# Designing a minibinder for a DUF3293 protein

How can a small helical protein hold a surface where positively charged arginines lie among prolines, leucines and tryptophans? It has to cover the nonpolar patches while leaving the charges with partners or water. This is the problem that a site on the DUF3293 domain-containing protein from Pinirhizobacter poses for a 67-residue minibinder.

Target: MALVNAHDTAYRRTDYRVRLPRGGHASIRVDAPLPPELSAVIGEACWAIITGWNPGSVRQSPEVNRAAQRRLLGLLKAASPSVLWPSVGVGNQLWREASLFVVGIDAWRILAIAEACGQHAIVCGKGKARPALAWL

Starting binder: SEEELEARLESYEEFYSRVLGKERAESIIREVREEGKDLEEVLAQFYFENMDDLSQDQLFEFFDPDQ

Predicted complex (target, then binder):
């Protein structure tokens, strides 16, 4: 039984709720079809869900996690994405983790940003392809 | 010091009044002052309990105070 299987299962069970501009949310799940609202804004571009929280998969204090999210937001803004929207990952037992949905940043650059934030994986895709995990 | 803590709470109340509105900001700071809760824990809980009711701009500004 491998740690990769345990982490993989957690990512696949997570509901990534992307907050829409006019209210409500649209959900991204690994290996599930993208919701129409997000497919429309993604078009044919690269997109990702990235978090600054809990680097190294180690739970951190709220203070550390807020600072990490602020740093991630700054890095993503500097990359000039076409879409940058808040999201939250909702897992089992009321687990919640703040994240950001981005469209229009090259995959190489997104992976570099996620690695700089100490993350082991991101949820991403291109165009209408189903969301996938990318391990760092 | 106690004076530095109170000045800090006043600064946060002013900031979150601009972002969230006066009533919500006052409620957040009240939990810290009256219930002795940790400010960062109150802010995190508020975010997750209310994200569906806040605008995208409010959600972004929530994490980016001028401090």
């Amino acid at each position: 039984m491998a740690l990769v299987n345990a982490h993989d299962t957690a990512y696949r069970r997570t509901d990534y709720r992307v907050r829409l501009p006019r209210g409500g949310h649209a959900s991204i799940r690994v290996d599930a079809p993208l919701p129409p609202e997000l497919s429309a804004v993604i078009g044919e571009a690269c997109w990702a869900i990235i978090t600054g929280w809990n680097p190294g998969s180690v739970r951190q204090s709220p203070e550390v996690n807020r600072a990490a999210q602020r740093r991630l937001l700054g890095l993503l803004k500097a990359a000039s994405p076409s879409v940058l929207w808040p999201s939250v990952g909702v897992g089992n037992q009321l687990w919640r983790e703040a994240s950001l949905f981005v469209v229009g940043i090259d995959a190489w650059r997104i992976l570099a940003i996620a690695e700089a934030c100490g993350q082991h994986a991101i949820v991403c895709g291109k165009g209408k392809a189903r969301p996938a995990l990318a391990w760092l | 010091s106690e004076e530095e803590l109170e000045a800090r709470l006043e600064s946060y109340e002013e900031f979150y009044s601009r972002v969230l509105g006066k009533e919500r900001a006052e409620s957040i700071i009240r939990e810290v002052r009256e219930e002795g809760k940790d400010l960062e824990e109150v802010l995190a809980q508020f975010y997750f309990e209310n994200m569906d009711d806040l605008s995208q701009d409010q959600l972004f500004e929530f994490f980016d105070p001028d401090q």

Every structure here, and every gain, loss or tie, is computed rather than measured. Each candidate changes the current lead, initially the starting binder, and its changes carry forward only if it becomes the lead.

## 1. S55W

Is complex formation favoured or disfavoured by S55W? Disfavoured, in the prediction. The binder's loop serine only grazes target R19, and with tryptophan no reliable binding arrangement emerges. The loop may not accommodate so large a ring.

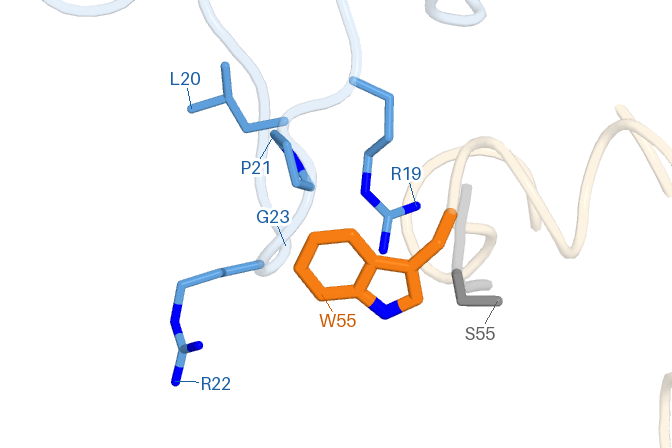
S55W overlaid on the earlier pose near target R19 and P21, with the old side chain gray, the new one orange and target residues blue. Dashes in these pictures mark polar contacts in a single prediction; a bond that most other predictions lack is treated as absent in the text.

## 2. E40R and D64N

Are E40R and D64N together affinity-enhancing, reducing or neutral? Affinity-reducing, as computed. Binder E40, in helix 3, forms a salt bridge with target R66, while binder D64 brushes target R70 and K77. The candidate cannot be placed with confidence, plausibly because it loses two acids near basic residues and adds a repelling charge.

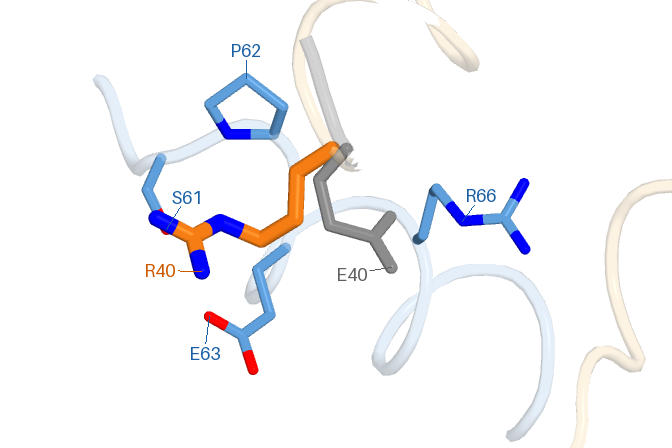
E40R overlaid on the earlier pose beside target P62, E63 and R66.

## 3. L54A and F63A

Will the target be bound less tightly after L54A and F63A? Yes, looser binding is predicted. The binder's loop residue L54 makes a backbone hydrogen bond to target R19, and its F63, in helix 4, rests against target R66 and Q69. With two alanines the placement becomes uncertain, perhaps through lost nonpolar bulk.

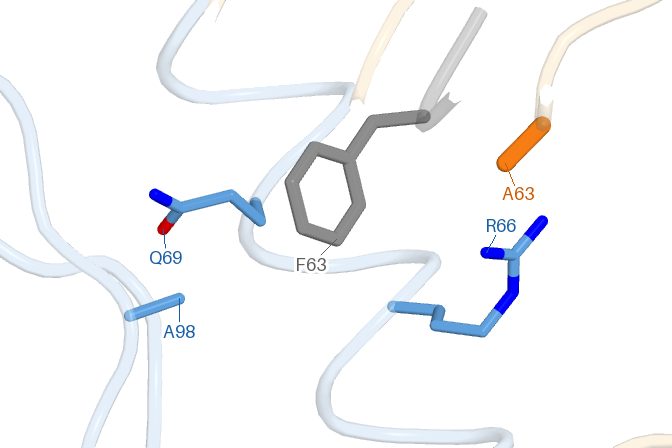
F63A overlaid on the earlier pose near target R66, Q69 and A98.

## 4. Q56N and F60L

Would Q56N and F60L tighten or loosen the grip? They are expected to tighten it, and this becomes the current lead. Both shorten side chains in helix 4. Asparagine keeps the hydrogen bond to the target's R19 backbone and packs against target R19 and P86, giving up L20, P21 and W85. Leucine retains only target P86, where phenylalanine also reaches L73, L84 and W85. These reduced contacts do not explain the gain.

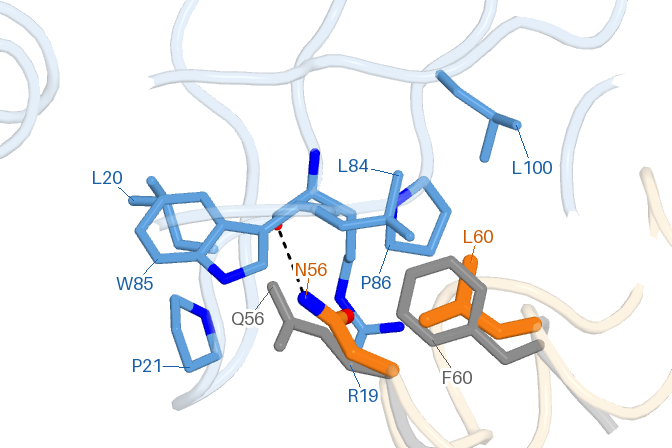
Q56N and F60L beside target R19, P21, W85 and P86.

## 5. Y16A and E40R

Do Y16A and E40R strengthen or weaken the complex? They greatly weaken the modelled complex, leaving no dependable pose. Binder Y16, in helix 1, only skims target R66, whereas E40 pairs with its charge. Charge reversal is again a suspect, though it is never tested alone.

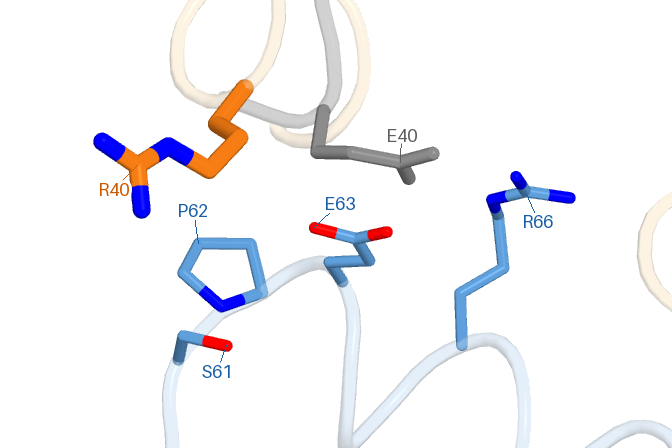
E40R superimposed on the earlier pose near target P62, E63 and R66.

## 6. E10A and N56Q

Do E10A and N56Q weaken the interaction? No, it is predicted to be essentially unaffected, and the lead stays. Binder position 10, in helix 1, has no lasting target contact either way. Glutamine keeps the bond to the target's R19 backbone and regains its P21 and W85. Either amide seems acceptable, hinting that F60L matters more in candidate 4.

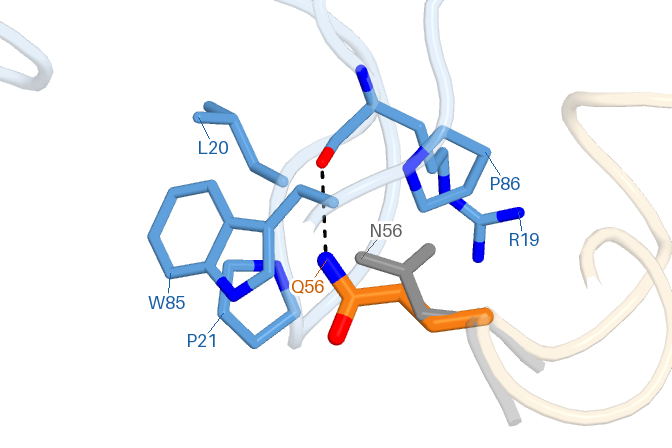
N56Q beside target R19, P21, W85 and P86.

## 7. E40I and L54I

Do E40I and L54I favour or disfavour complex formation? They disfavour it, by calculation, and the binder's position becomes unclear. Isoleucine cannot replace glutamate's salt bridge to target R66. At binder position 54, its branching near the backbone might also disturb the loop that bonds to target R19.

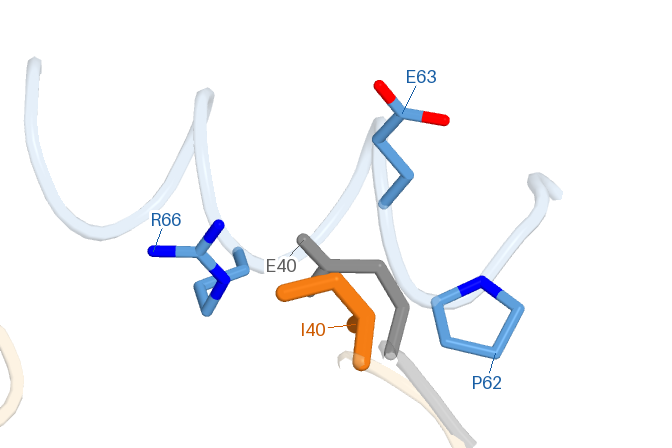
E40I overlaid on the earlier pose beside target P62, E63 and R66.

## 8. F48L and L59W

Do F48L and L59W count as enhancing, reducing or neutral for affinity? Strongly reducing, the prediction says. Binder F48, in helix 3, lies against target W53, V88, R96, E97 and A98, while binder L59, in helix 4, meets target R19 and P86. No convincing complex emerges afterwards. Leucine may underfill one site, or tryptophan crowd the other.

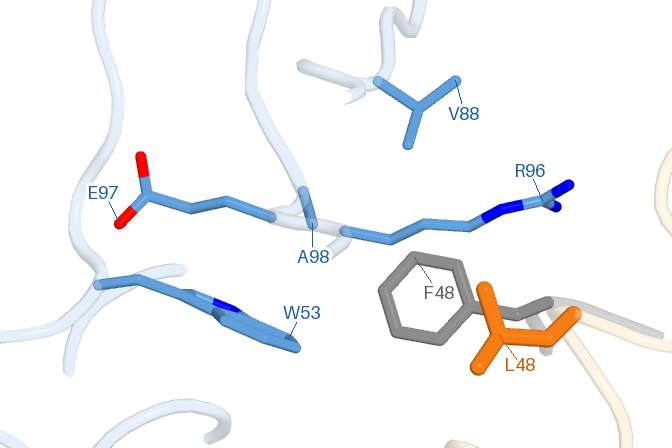
F48L overlaid on the earlier pose among target W53, V88 and R96.

## 9. A44Q and D64A

Will the target be held less tightly after A44Q and D64A? No, more tightly in the model, making this the current lead. In helix 3, binder A44 scarcely reaches target P62, but glutamine packs against both P62 and W53. Binder position 64 stays in faint contact with target R70. The added packing is a plausible cause, although neither change is isolated.

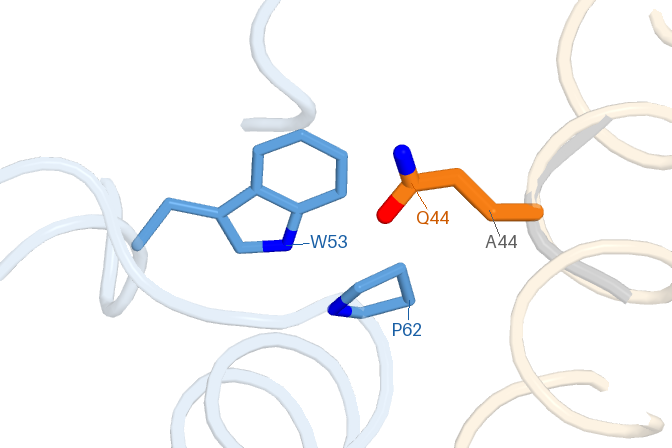
A44Q beside target W53 and P62.

## 10. F48E and F63Q

Would F48E and F63Q tighten or loosen the hold? Loosen it, as modelled, and the binder shifts. Glutamate forms salt bridges with target R17 and R96 but loses the ring's contacts with target W53, E97 and A98. Glutamine leaves target R66 and hydrogen-bonds to target Q69 and the S99 backbone. The new polar bonds apparently fail to repay the lost aromatic packing and the cost of shedding water.

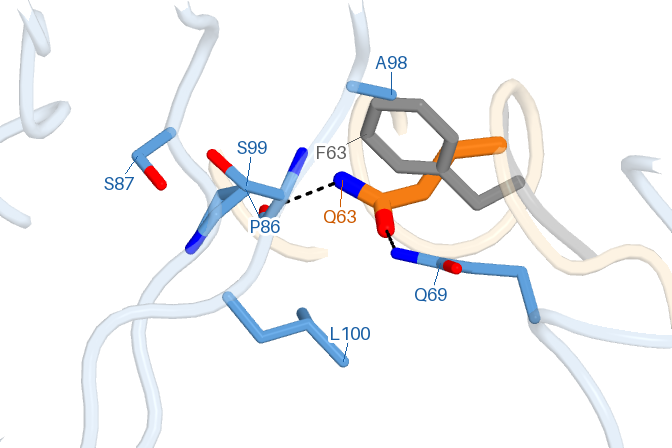
F63Q near target Q69, S99 and L100, with the old binder overlaid on the new pose.

## 11. Y16L and A64E

Do Y16L and A64E strengthen or weaken the complex? They are predicted to weaken it. Leucine loses tyrosine's light touch on target R66, while glutamate gains packing against target L73 and a salt bridge with K77. The contacts offer no clear reason for the loss.

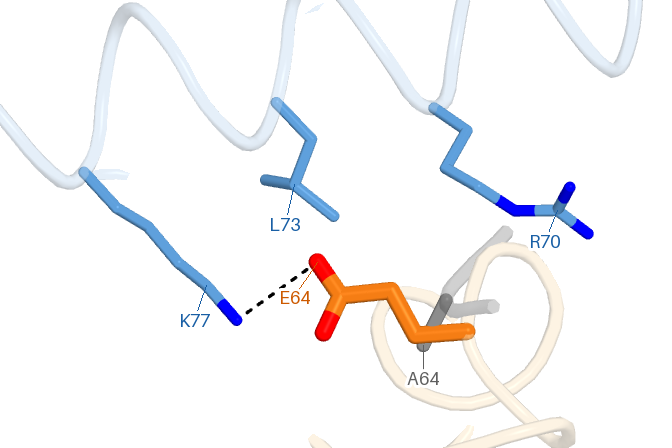
A64E beside target R70, L73 and K77.

## 12. N56K and F63D

Do N56K and F63D weaken the interaction? Yes, severely in the calculation, which finds no trustworthy arrangement. Binder N56 hydrogen-bonds to both the backbone and side chain of target R19, which could repel a lysine. Aspartate is probably also a poor substitute for the ring lying along target R66 and Q69.

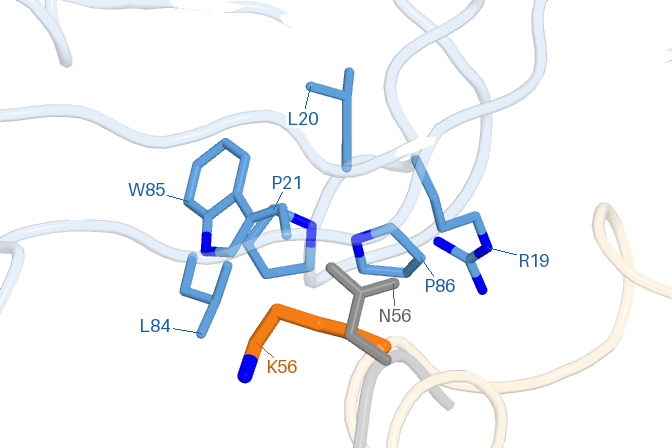
N56K near target R19, P21 and P86.

## 13. Y12M and M51F

Is complex formation favoured or disfavoured by Y12M and M51F? Favoured, as computed, and this candidate takes the lead. Binder position 12, in helix 1, loses its hydrogen bond to target R66. In helix 3, phenylalanine keeps methionine's backbone bond to target R19 and contact with V88, adding packing against target R19, P86 and S87. Broader coverage of these strands may outweigh the lost bond.

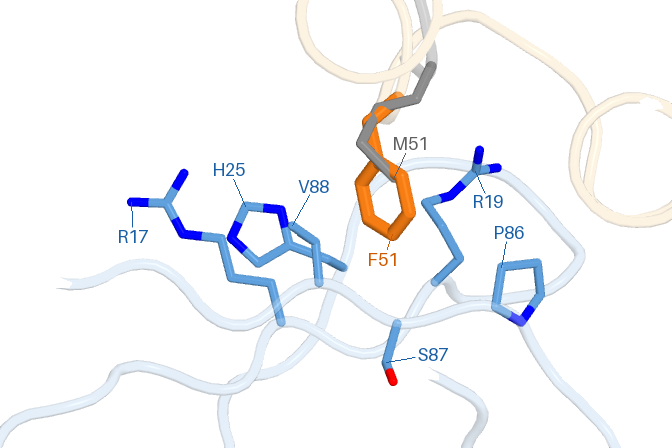
M51F beside target R19, P86, S87 and V88.

## 14. F15E and P65V

Are F15E and P65V affinity-enhancing, reducing or neutral? Enhancing, by prediction, so both enter the current lead. Binder position 15, in helix 1, makes no persistent target contact in either form. In the binder's tail, proline's packing against target R70 gives way to valine's backbone hydrogen bond to target R66, which binder L43 now also touches. Removing proline may let the tail settle better, but the two effects cannot be separated.

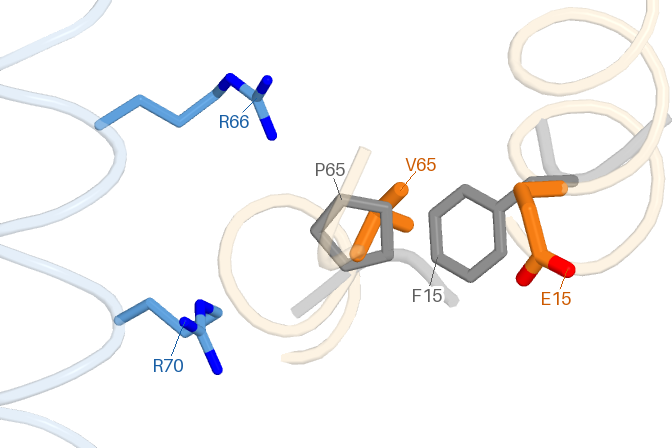
P65V and F15E, shown with target R66 and R70.

## 15. F63I and V65D

Will binding be less tight after F63I and V65D? No, it is expected to be about equally tight, and neither is kept. Isoleucine retains target Q69 and trades R66 and A98 for L73. Aspartate keeps the backbone bond to target R66 and adds one to R70. These exchanges may roughly cancel.

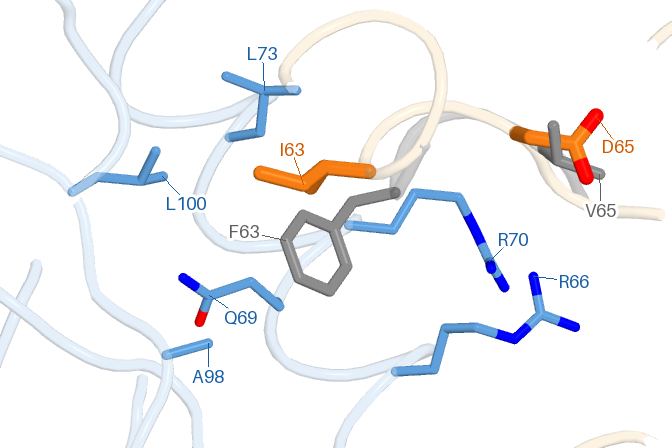
F63I and V65D near target R66, Q69, R70 and L73.

## 16. F51T

Would F51T tighten or loosen the grip? Loosen it sharply, in the prediction. Threonine preserves the backbone bond to target R19 but loses the packing against target R19, P86, S87 and V88. Since this change comes alone, it argues that the large side chain matters.

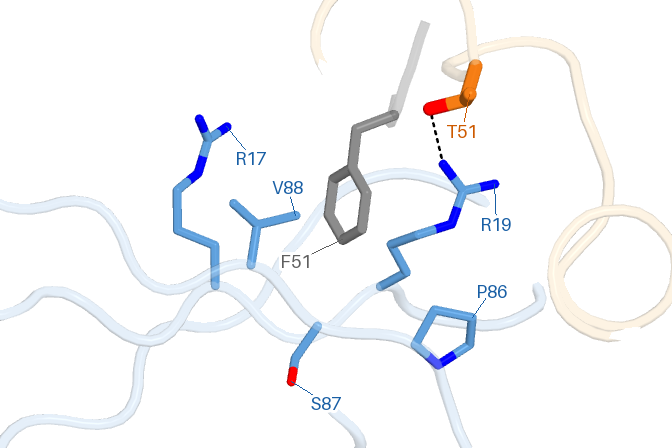
F51T beside target R19, P86, S87 and V88.

## 17. F63L

Does F63L strengthen or weaken the complex? It strengthens the modelled complex and joins the lead. Phenylalanine packs against target R66, Q69 and A98, whereas leucine only brushes target Q69, R70, L73 and L100. Meanwhile, binder Y47 gains contact with target A98 and a hydrogen bond to the target's S87 backbone, and binder F51 reaches target R17. The smaller side chain may let helix 3 seat better.

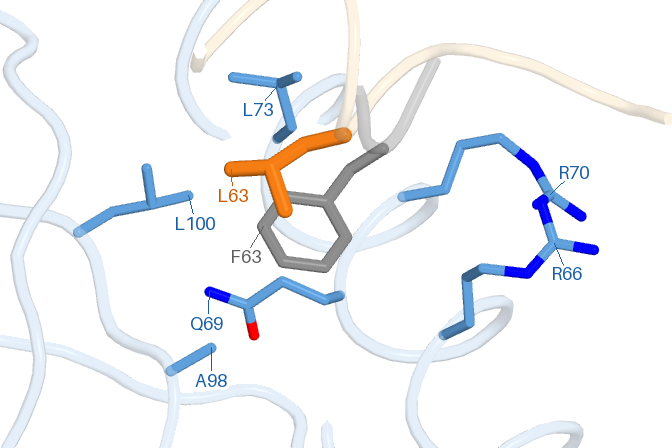
F63L near target Q69, R70, L73 and L100.

## What does this target want from a binder?

Candidate 17 is the best overall, predicted to bind far better than the start. It carries Y12M, F15E, A44Q, M51F, Q56N, F60L, F63L, D64A and P65V.

Final binder: SEEELEARLESMEEEYSRVLGKERAESIIREVREEGKDLEEVLQQFYFENFDDLSNDQLLEFLAVDQ

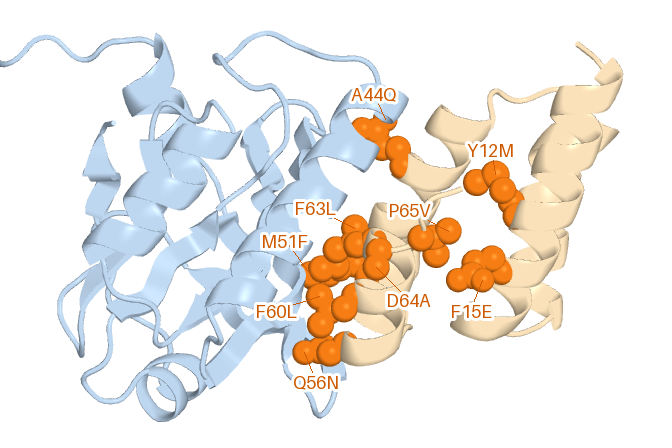
The final complex, with the target pale blue, the binder pale orange and side chains that differ from the start as orange spheres.

The predictions favour aromatic rings at binder positions 48 and 51 over the target's strands, with the clearest evidence at 51. They also favour an acid at 40 facing target R66, an amide at 56 bonding to target R19, and possibly glutamine at 44 against target W53 and P62. Leucines at binder positions 59 and 60 cover target P86, and leucine outperforms phenylalanine at 63.

They disfavour tryptophan at binder position 55 and threonine at 51. Paired changes also caution against positive charge at 40 or 56, extra bulk at 59, and tiny or polar residues at 63. Even on this arginine-rich surface, extra salt bridges do not ensure better predicted binding.